User: The target is an archaeal polymerase nucleotidyl transferase domain-containing protein.

Target sequence: MYLDKIVPIIEANLKDANIYLFGSVLEDNIVASSDIDIIIEGEVPKNHMRRAEIIANVEEQTHLPLYHPFQFHILTKEELIKWKSIYKIKPKKIN

Starting nanobody, numbered sequentially along the chain: QVQLVESGGSLVQPGGSLRLSCAASGRILRNYVFGWFRQAPGKEREFVAAIDWRLGPANYADSAKGRFTLSRDNTKNTVYLQMNSLKPDDTAVYYCAAGTDILYYDDPEEYYYWGQGTQVTVSS

The predicted pose of the binder on its target:
């Protein structure tokens, strides 16, 4: 439900972003305390505060509650390549 | 604030095994990357192994691969380094560290909290 809403809002905030899911959400192992990890990859600011502002805008525009389960990860393409190697993950693109 | 206390260092013979423990204070461990580093006399501190508490898996320096295993215990808030097939070259003070940036897991400059260290000596 929220994913159908979140994806267009991310795309409005970051032109040409690639959006991925990974972790327990892909395995249908979601429990009450589970995180839903969303990767937002593209031409993104290097500055951490700018990335936090983008996340805050997405949260506000989606009307997410303060204690929502989503973990947003804003990464450049190069950072995502390194992330996948370190965490040994295969994210699934959803846009 | 994170406080880290290492233990388990001792004198062992070549080929022996040791398990180091790093007890971490606090309930915020899921936000941290935990690393083991070591420093031999006259050498710079070098990376051994690291793990993101929430996401895993462990990553190892080439010198540690196949001999050392990093793990964690959520119930004890503890990170472990199981060291097998120890060699004299493994002699060092071993430090546990915590940081927040997995992209630089092997860089000691990116770790903000450090334990006091535990001595491992491999000698006959």
């Amino acid at each position: 439900m929220y994913l159908d809403k979140i994806v267009p809002i991310i795309e409005a905030n970051l032109k040409d972003a690639n959006i991925y899911l990974f972790g327990s959400v892909l395995e249908d192992n979601i429990v009450a305390s589970s995180d839903i990890d969303i990767i937002i990859e593209g031409e993104v600011p290097k500055n951490h505060m700018r990335r936090a502002e983008i996340i805050a805008n997405v949260e506000e525009q989606t009307h997410l509650p303060l204690y929502h389960p989503f973990q947003f990860h804003i990464l450049t393409k190069e950072e995502l390549i390194k992330w996948k190697s370190i965490y040994k993950i295969k994210p699934k693109k959803i846009n | 604030q994170v406080q880290l206390v290492e233990s388990g260092g001792s004198l062992v013979q070549p080929g022996g095994s040791l398990r180091l423990s790093c007890a971490a204070s606090g309930r915020i461990l899921r936000n941290y990357v935990f690393g083991w580093f070591r420093q031999a006399p006259g050498k710079e501190r070098e990376f051994v192994a690291a793990i993101d508490w929430r996401l895993g898996p462990a990553n190892y320096a080439d010198s540690a691969k196949g001999r050392f295993t990093l793990s964690r215990d959520n119930t004890k808030n503890t990170v472990y380094l199981q060291m097998n097939s120890l060699k004299p070259d493994d002699t060092a003070v071993y430090y546990c560290a915590a940081g927040t940036d997995i992209l630089y897991y092997d860089d000691p400059e990116e770790y903000y909290y450090w334990g006091q260290g535990t001595q491992v000596t491999v000698s006959s």

All structures and binding effects here are model predictions, not experimental findings.

The first variant combines Gly56Trp and Tyr105Ser. Binder Gly56, in CDR2, grazes target Tyr87, while Tyr105, in CDR3, rests on target Ile86. Does the pair improve or spoil predicted binding?

Advisor: It spoils it badly, leaving no reliable docking position. Tryptophan may crowd the loop, or serine may give up useful hydrophobic contact; the pair cannot separate these effects.

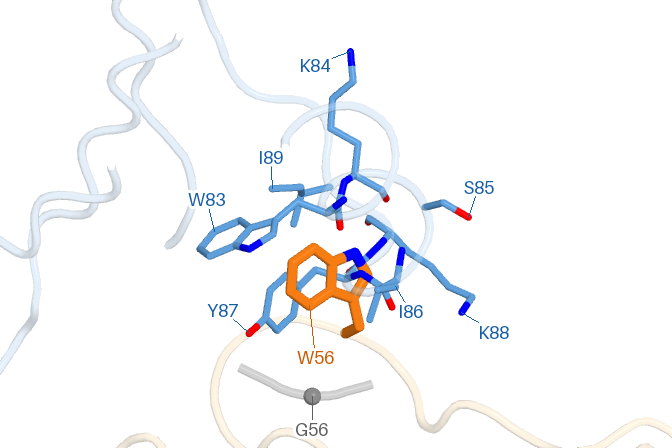
Gly56Trp is overlaid on the earlier pose near target Tyr87, with the old side chain gray, the new one orange and target residues blue. Dashes in these pictures mark polar contacts in a single prediction; the description keeps to bonds found in a majority of the models.

User: Binder Ile102, in CDR3, packs against target Trp83, Ile86 and Tyr87. Does predicted binding drop with Ile102Thr?

Advisor: Yes, it drops steeply, and the model cannot place the binder confidently. Threonine is smaller and more polar, probably a poor match for this hydrophobic patch.

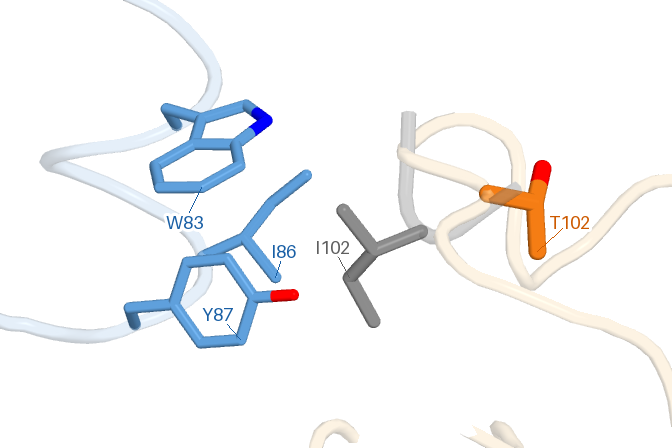
Ile102Thr is overlaid on the earlier pose beside target Trp83, Ile86 and Tyr87.

User: Binder Pro57, in CDR2, lies against target Tyr87 and Lys88. Does Pro57Asn reduce the modelled affinity?

Advisor: Yes, greatly, and no dependable pose emerges. A polar amide may cover the tyrosine ring less well than a nonpolar side chain.

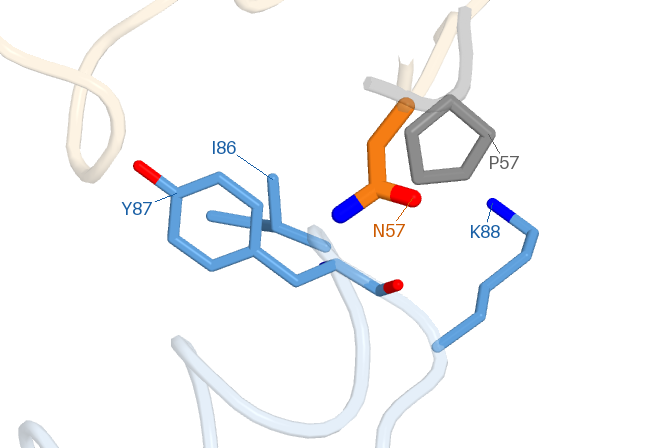
Pro57Asn is overlaid on the earlier pose beside target Tyr87 and Lys88.

User: Binder Leu103, in CDR3, contacts target Glu79, Lys82 and Trp83, and its backbone hydrogen-bonds to Lys82. Is Leu103Tyr predicted to bind more tightly or more loosely?

Advisor: Much more loosely, with its placement uncertain. A long, rigid tyrosine may not fit where leucine nestles against the target helix.

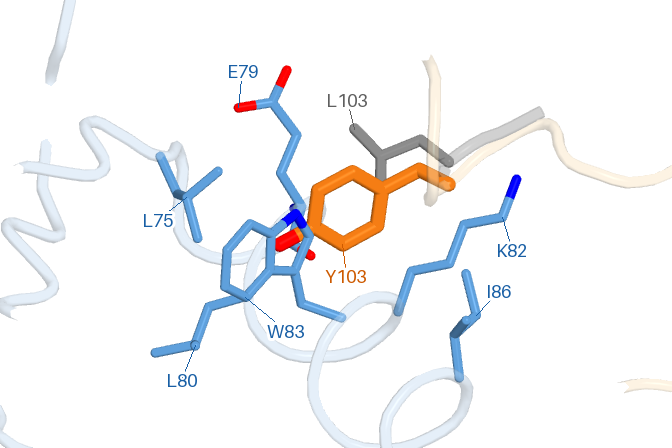
Leu103Tyr is overlaid on the earlier pose near target Glu79, Lys82 and Trp83.

User: Binder Gly56 brushes target Tyr87, and Pro57 meets Tyr87 and Lys88. Do Gly56Phe and Pro57Leu together help or harm predicted binding?

Advisor: They harm it severely, and the complex becomes uncertain. Replacing glycine and proline together could reshape the CDR2 turn, but neither can be blamed alone.

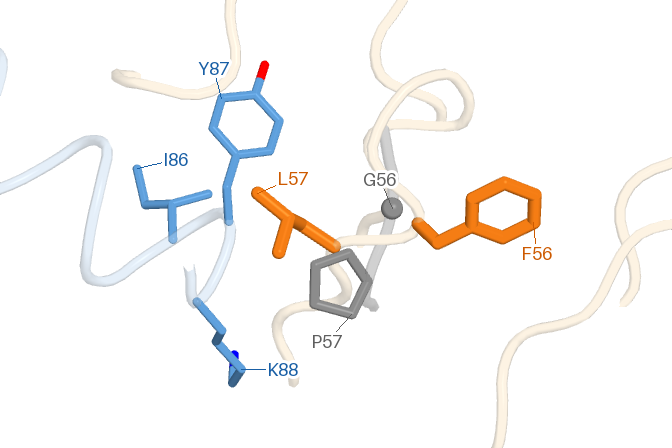
Gly56Phe and Pro57Leu are overlaid on the earlier pose near target Ile86, Tyr87 and Lys88.

User: Binder Leu29, in CDR1, makes no consistent contact with the target. Does predicted binding fall with Leu29Ser?

Advisor: Yes, sharply, with no trustworthy pose. Contacts do not explain this. Leucine may support the loop carrying binder Arg30, which forms a salt bridge with target Asp35.

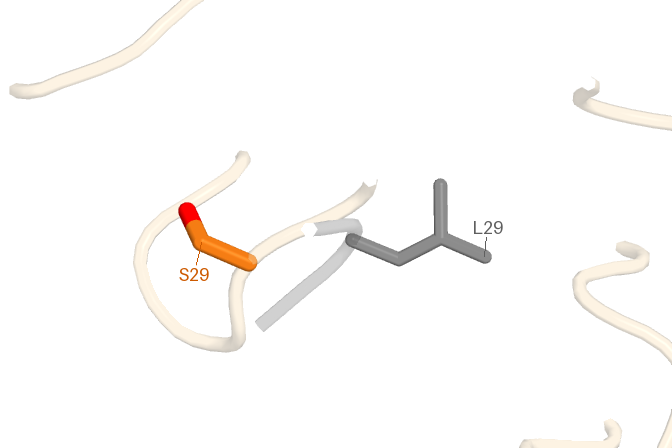
Leu29Ser is overlaid on the earlier pose, with no target residue close enough to draw.

User: In CDR2, binder Arg54 forms salt bridges with target Asp35 and Asp37, while Leu55 sits against target Phe22 and Tyr87. Do Arg54Tyr and Leu55Ile together reduce the computed affinity?

Advisor: Yes, heavily, and the docking is unresolved. Tyrosine removes the positive charge, while isoleucine branches closer to the backbone. Either could matter.

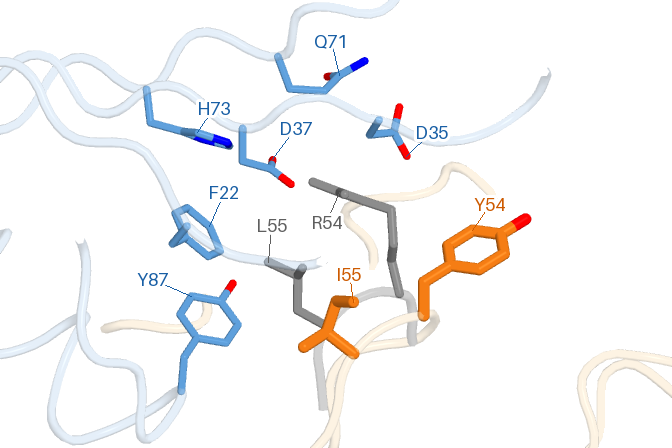
Arg54Tyr and Leu55Ile are overlaid on the earlier pose near target Phe22, Asp35, Asp37 and Tyr87.

User: Arg54Gly alone removes the binder side chain that pairs with those aspartates. Is predicted binding tighter or looser?

Advisor: Far looser, again without a credible pose. Losing the salt bridges is the likely cause, though glycine may also make the loop more flexible.

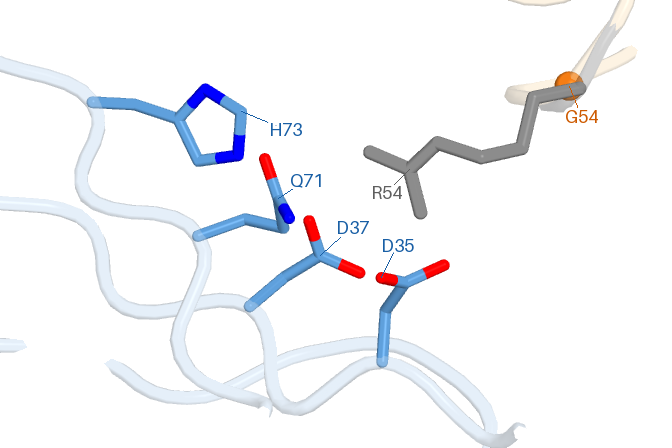
Arg54Gly is overlaid on the earlier pose near target Asp35 and Asp37.

User: Binder Pro57 touches target Tyr87 and Lys88, and Asn59, also in CDR2, hydrogen-bonds to Lys88 and the Ile86 backbone. Do Pro57Val and Asn59Val together improve or spoil predicted binding?

Advisor: They improve it, making this variant the current lead. Val57 packs against target Ile86 and Tyr87, while Val59 only skims Ile86. The Asn59 hydrogen bonds disappear, as does binder Ile102's contact with target Trp83. Nonpolar side chains may suit this edge better, but neither mutation can take the credit alone.

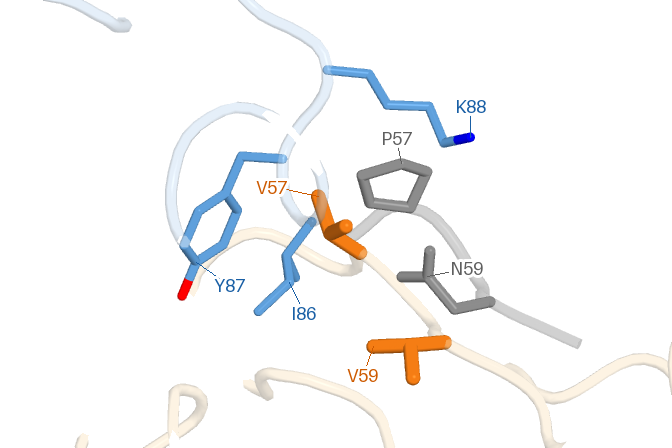
Pro57Val and Asn59Val are shown beside target Ile86, Tyr87 and Lys88.

User: In the current lead, binder Arg54 still bridges target Asp35 and Asp37. Does predicted binding drop with Arg54Tyr by itself?

Advisor: Yes, it drops, and the binding position becomes doubtful. Tyrosine offers bulk and a hydroxyl, but presumably cannot replace a positive charge.

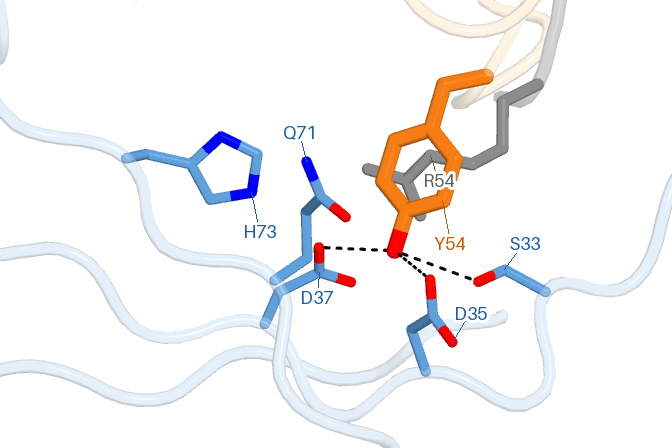
Arg54Tyr is shown near target Asp35 and Asp37.

User: Does Arg54Gly, at that same salt-bridging position, reduce the current lead's modelled affinity?

Advisor: Yes, drastically, with no convincing arrangement of the complex. The two valines evidently cannot compensate for the missing arginine.

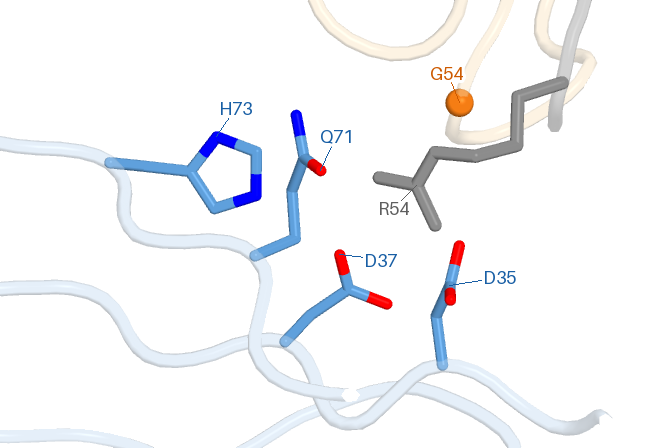
Arg54Gly is shown near target Asp35, Asp37 and Gln71.

User: Binder Ile102 now rests on target Ile86 and Tyr87. Is Ile102Leu expected to bind more tightly or more loosely than the current lead?

Advisor: More tightly, so it becomes the current lead. Leu102 keeps that packing and adds a backbone hydrogen bond to target Tyr87. Binder Tyr104 and Glu110 also gain hydrogen bonds, to target Glu79 and His48 respectively. Moving the branch point outward may let CDR3 settle better while staying hydrophobic.

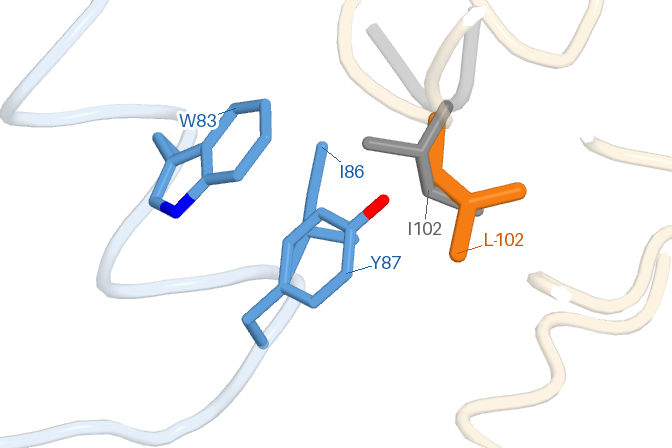
Ile102Leu is shown beside target Trp83, Ile86 and Tyr87.

User: Binder Tyr112, in CDR3, lightly touches target His48. Does Tyr112Ser help or harm predicted binding?

Advisor: It seems to do neither, and the current lead stays. Ser112 has no lasting target contact, suggesting that the ring contributes little.

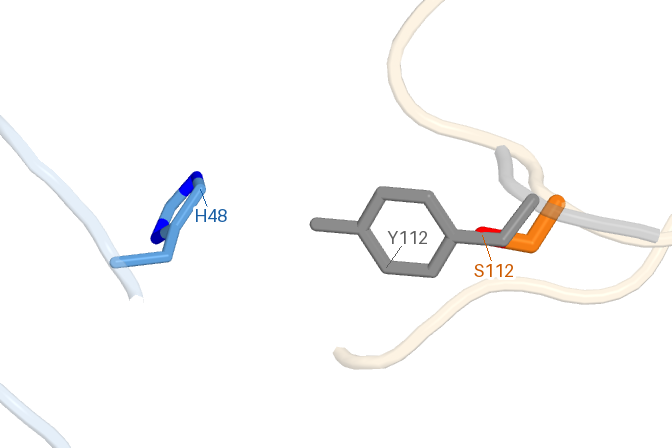
Tyr112Ser is shown near target His48.

User: Binder Val57 lies against target Tyr87. Does predicted binding fall with Val57Asp?

Advisor: Yes, it falls. Asp57 still meets Tyr87 and hydrogen-bonds to the target Lys88 backbone. However, binder Arg54 loses its packing with target Gln71, and the Leu102–Tyr87 and Glu110–His48 hydrogen bonds vanish. As with asparagine, a polar group seems ill suited here.

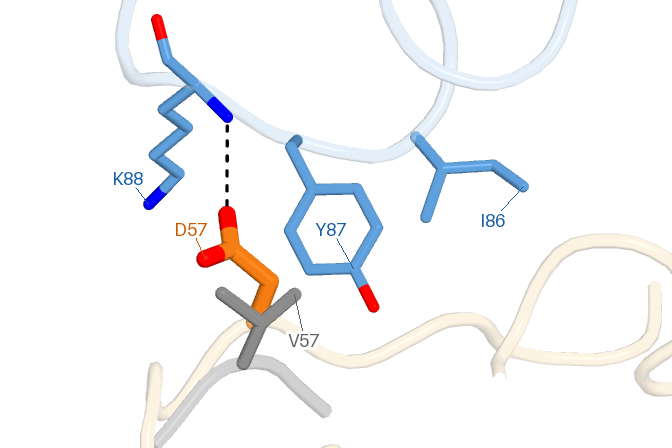
Val57Asp is shown beside target Tyr87 and Lys88.

User: Binder Leu102 packs against target Ile86 and Tyr87, with a backbone hydrogen bond to the latter. Does Leu102Tyr reduce the computed affinity?

Advisor: Yes, by a lot. Tyr102 touches both residues but loses the hydrogen bond, and the binder's Arg54 and Glu110 lose their respective contacts with target Gln71 and His48. The larger ring probably displaces the binder.

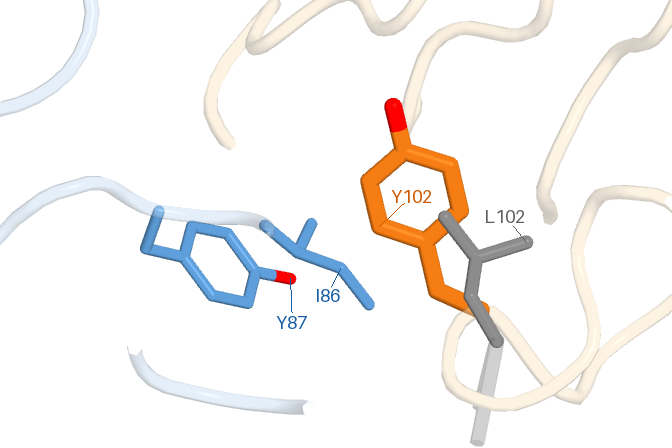
Leu102Tyr is shown beside target Ile86 and Tyr87.

User: Binder Asp101, in CDR3, sits against target Trp83. Is Asp101Ser predicted to bind more tightly or more loosely?

Advisor: More tightly, and it becomes the current lead. The contacts do not explain why: Ser101 has no persistent partner, and the Leu102–Tyr87 and Glu110–His48 hydrogen bonds are lost. Removing a charge from beside a hydrophobic patch may outweigh those losses.

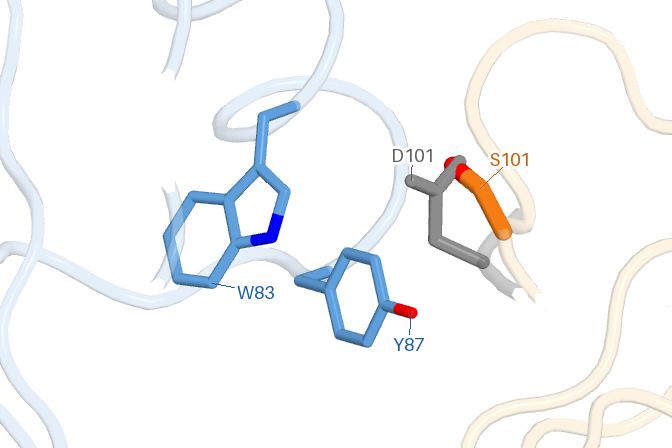
Asp101Ser is shown near target Trp83 and Tyr87.

User: Binder Val57 contacts target Tyr87, and Leu102 contacts Ile86 and Tyr87. Do Val57Pro and Leu102Ile, which restore the starting residues, improve or spoil predicted binding?

Advisor: They spoil it markedly. Both positions keep their partners, but binder Arg54 no longer packs against target Gln71, and binder Tyr104 loses its hydrogen bond to target Glu79. Side-chain shape seems to influence how both loops sit, though each reversal's share is unknown.

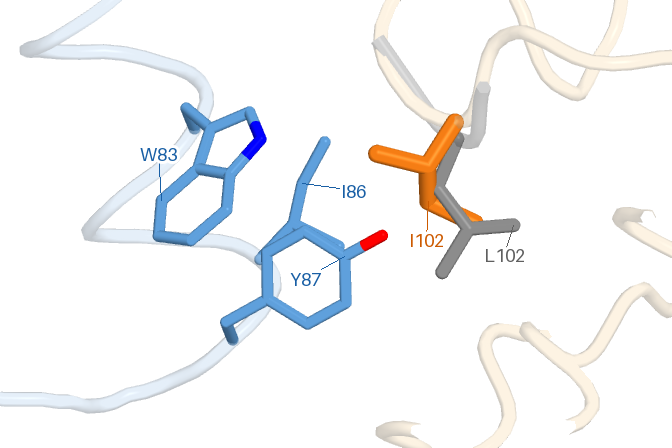
Leu102Ile is shown beside target Trp83, Ile86 and Tyr87.

User: Binder Arg54 packs against target Asp35 and Gln71 and forms salt bridges with Asp35 and Asp37. Does predicted binding drop with Arg54Lys?

Advisor: Yes, it drops. Lys54 keeps the salt bridges and hydrogen-bonds to Gln71, but the packing goes, and binder Leu55 loses contact with target Phe22. Charge alone appears insufficient; arginine's broad, flat end probably fits better.

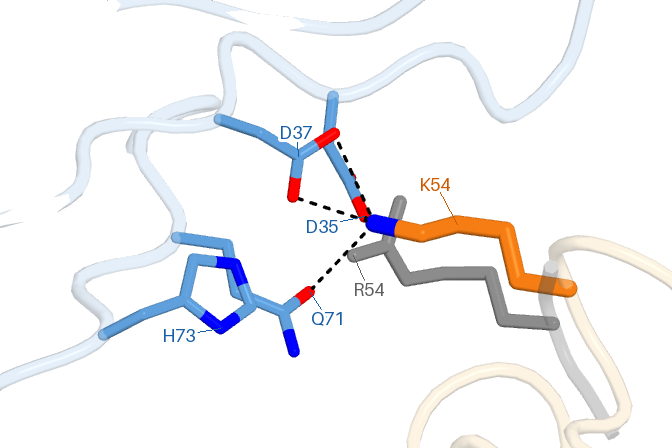
Arg54Lys is shown beside target Asp35, Asp37 and Gln71.

User: Which design is best overall, and what does this target want from a binder?

Advisor: The best carries Pro57Val, Asn59Val, Asp101Ser and Ile102Leu. It is predicted to bind far better than the start, with moderate confidence in the interface.

Final sequence: QVQLVESGGSLVQPGGSLRLSCAASGRILRNYVFGWFRQAPGKEREFVAAIDWRLGVAVYADSAKGRFTLSRDNTKNTVYLQMNSLKPDDTAVYYCAAGTSLLYYDDPEEYYYWGQGTQVTVSS

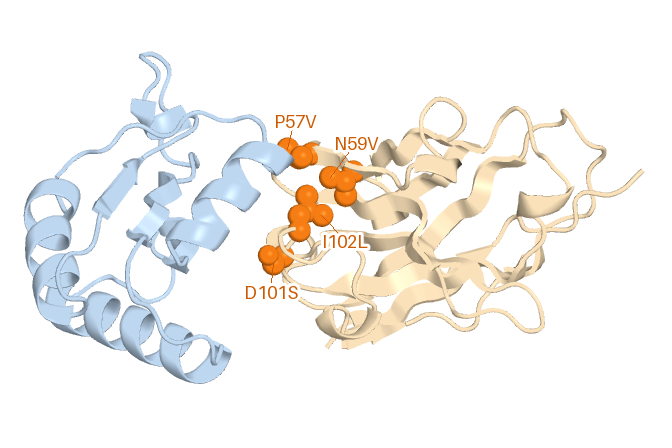
The final complex shows the target in pale blue and the binder in pale orange, with side chains that differ from the start as orange spheres.

The predictions favor positive charge facing target Asp35 and Asp37. Binder Arg54 reaches both and outperforms lysine, tyrosine and glycine, while Arg30 also pairs with Asp35.

They also favor medium-sized nonpolar side chains around target Phe22, Trp83, Ile86 and Tyr87, supplied by binder Leu55, Val57, Leu102 and Leu103. Binder Tyr105 adds packing on Ile86, and Asp52 and Tyr104 hydrogen-bond to target Tyr87 and Glu79 respectively. Serine is preferred to aspartate at binder position 101, while position 112 tolerates losing its ring.

On the binder, the predictions argue against asparagine or aspartate at 57, threonine at 102, tyrosine at 102 or 103, and serine at 29, even though that position has no steady target contact. Bulky residues at 56 are also suspect, but appear only alongside other mutations.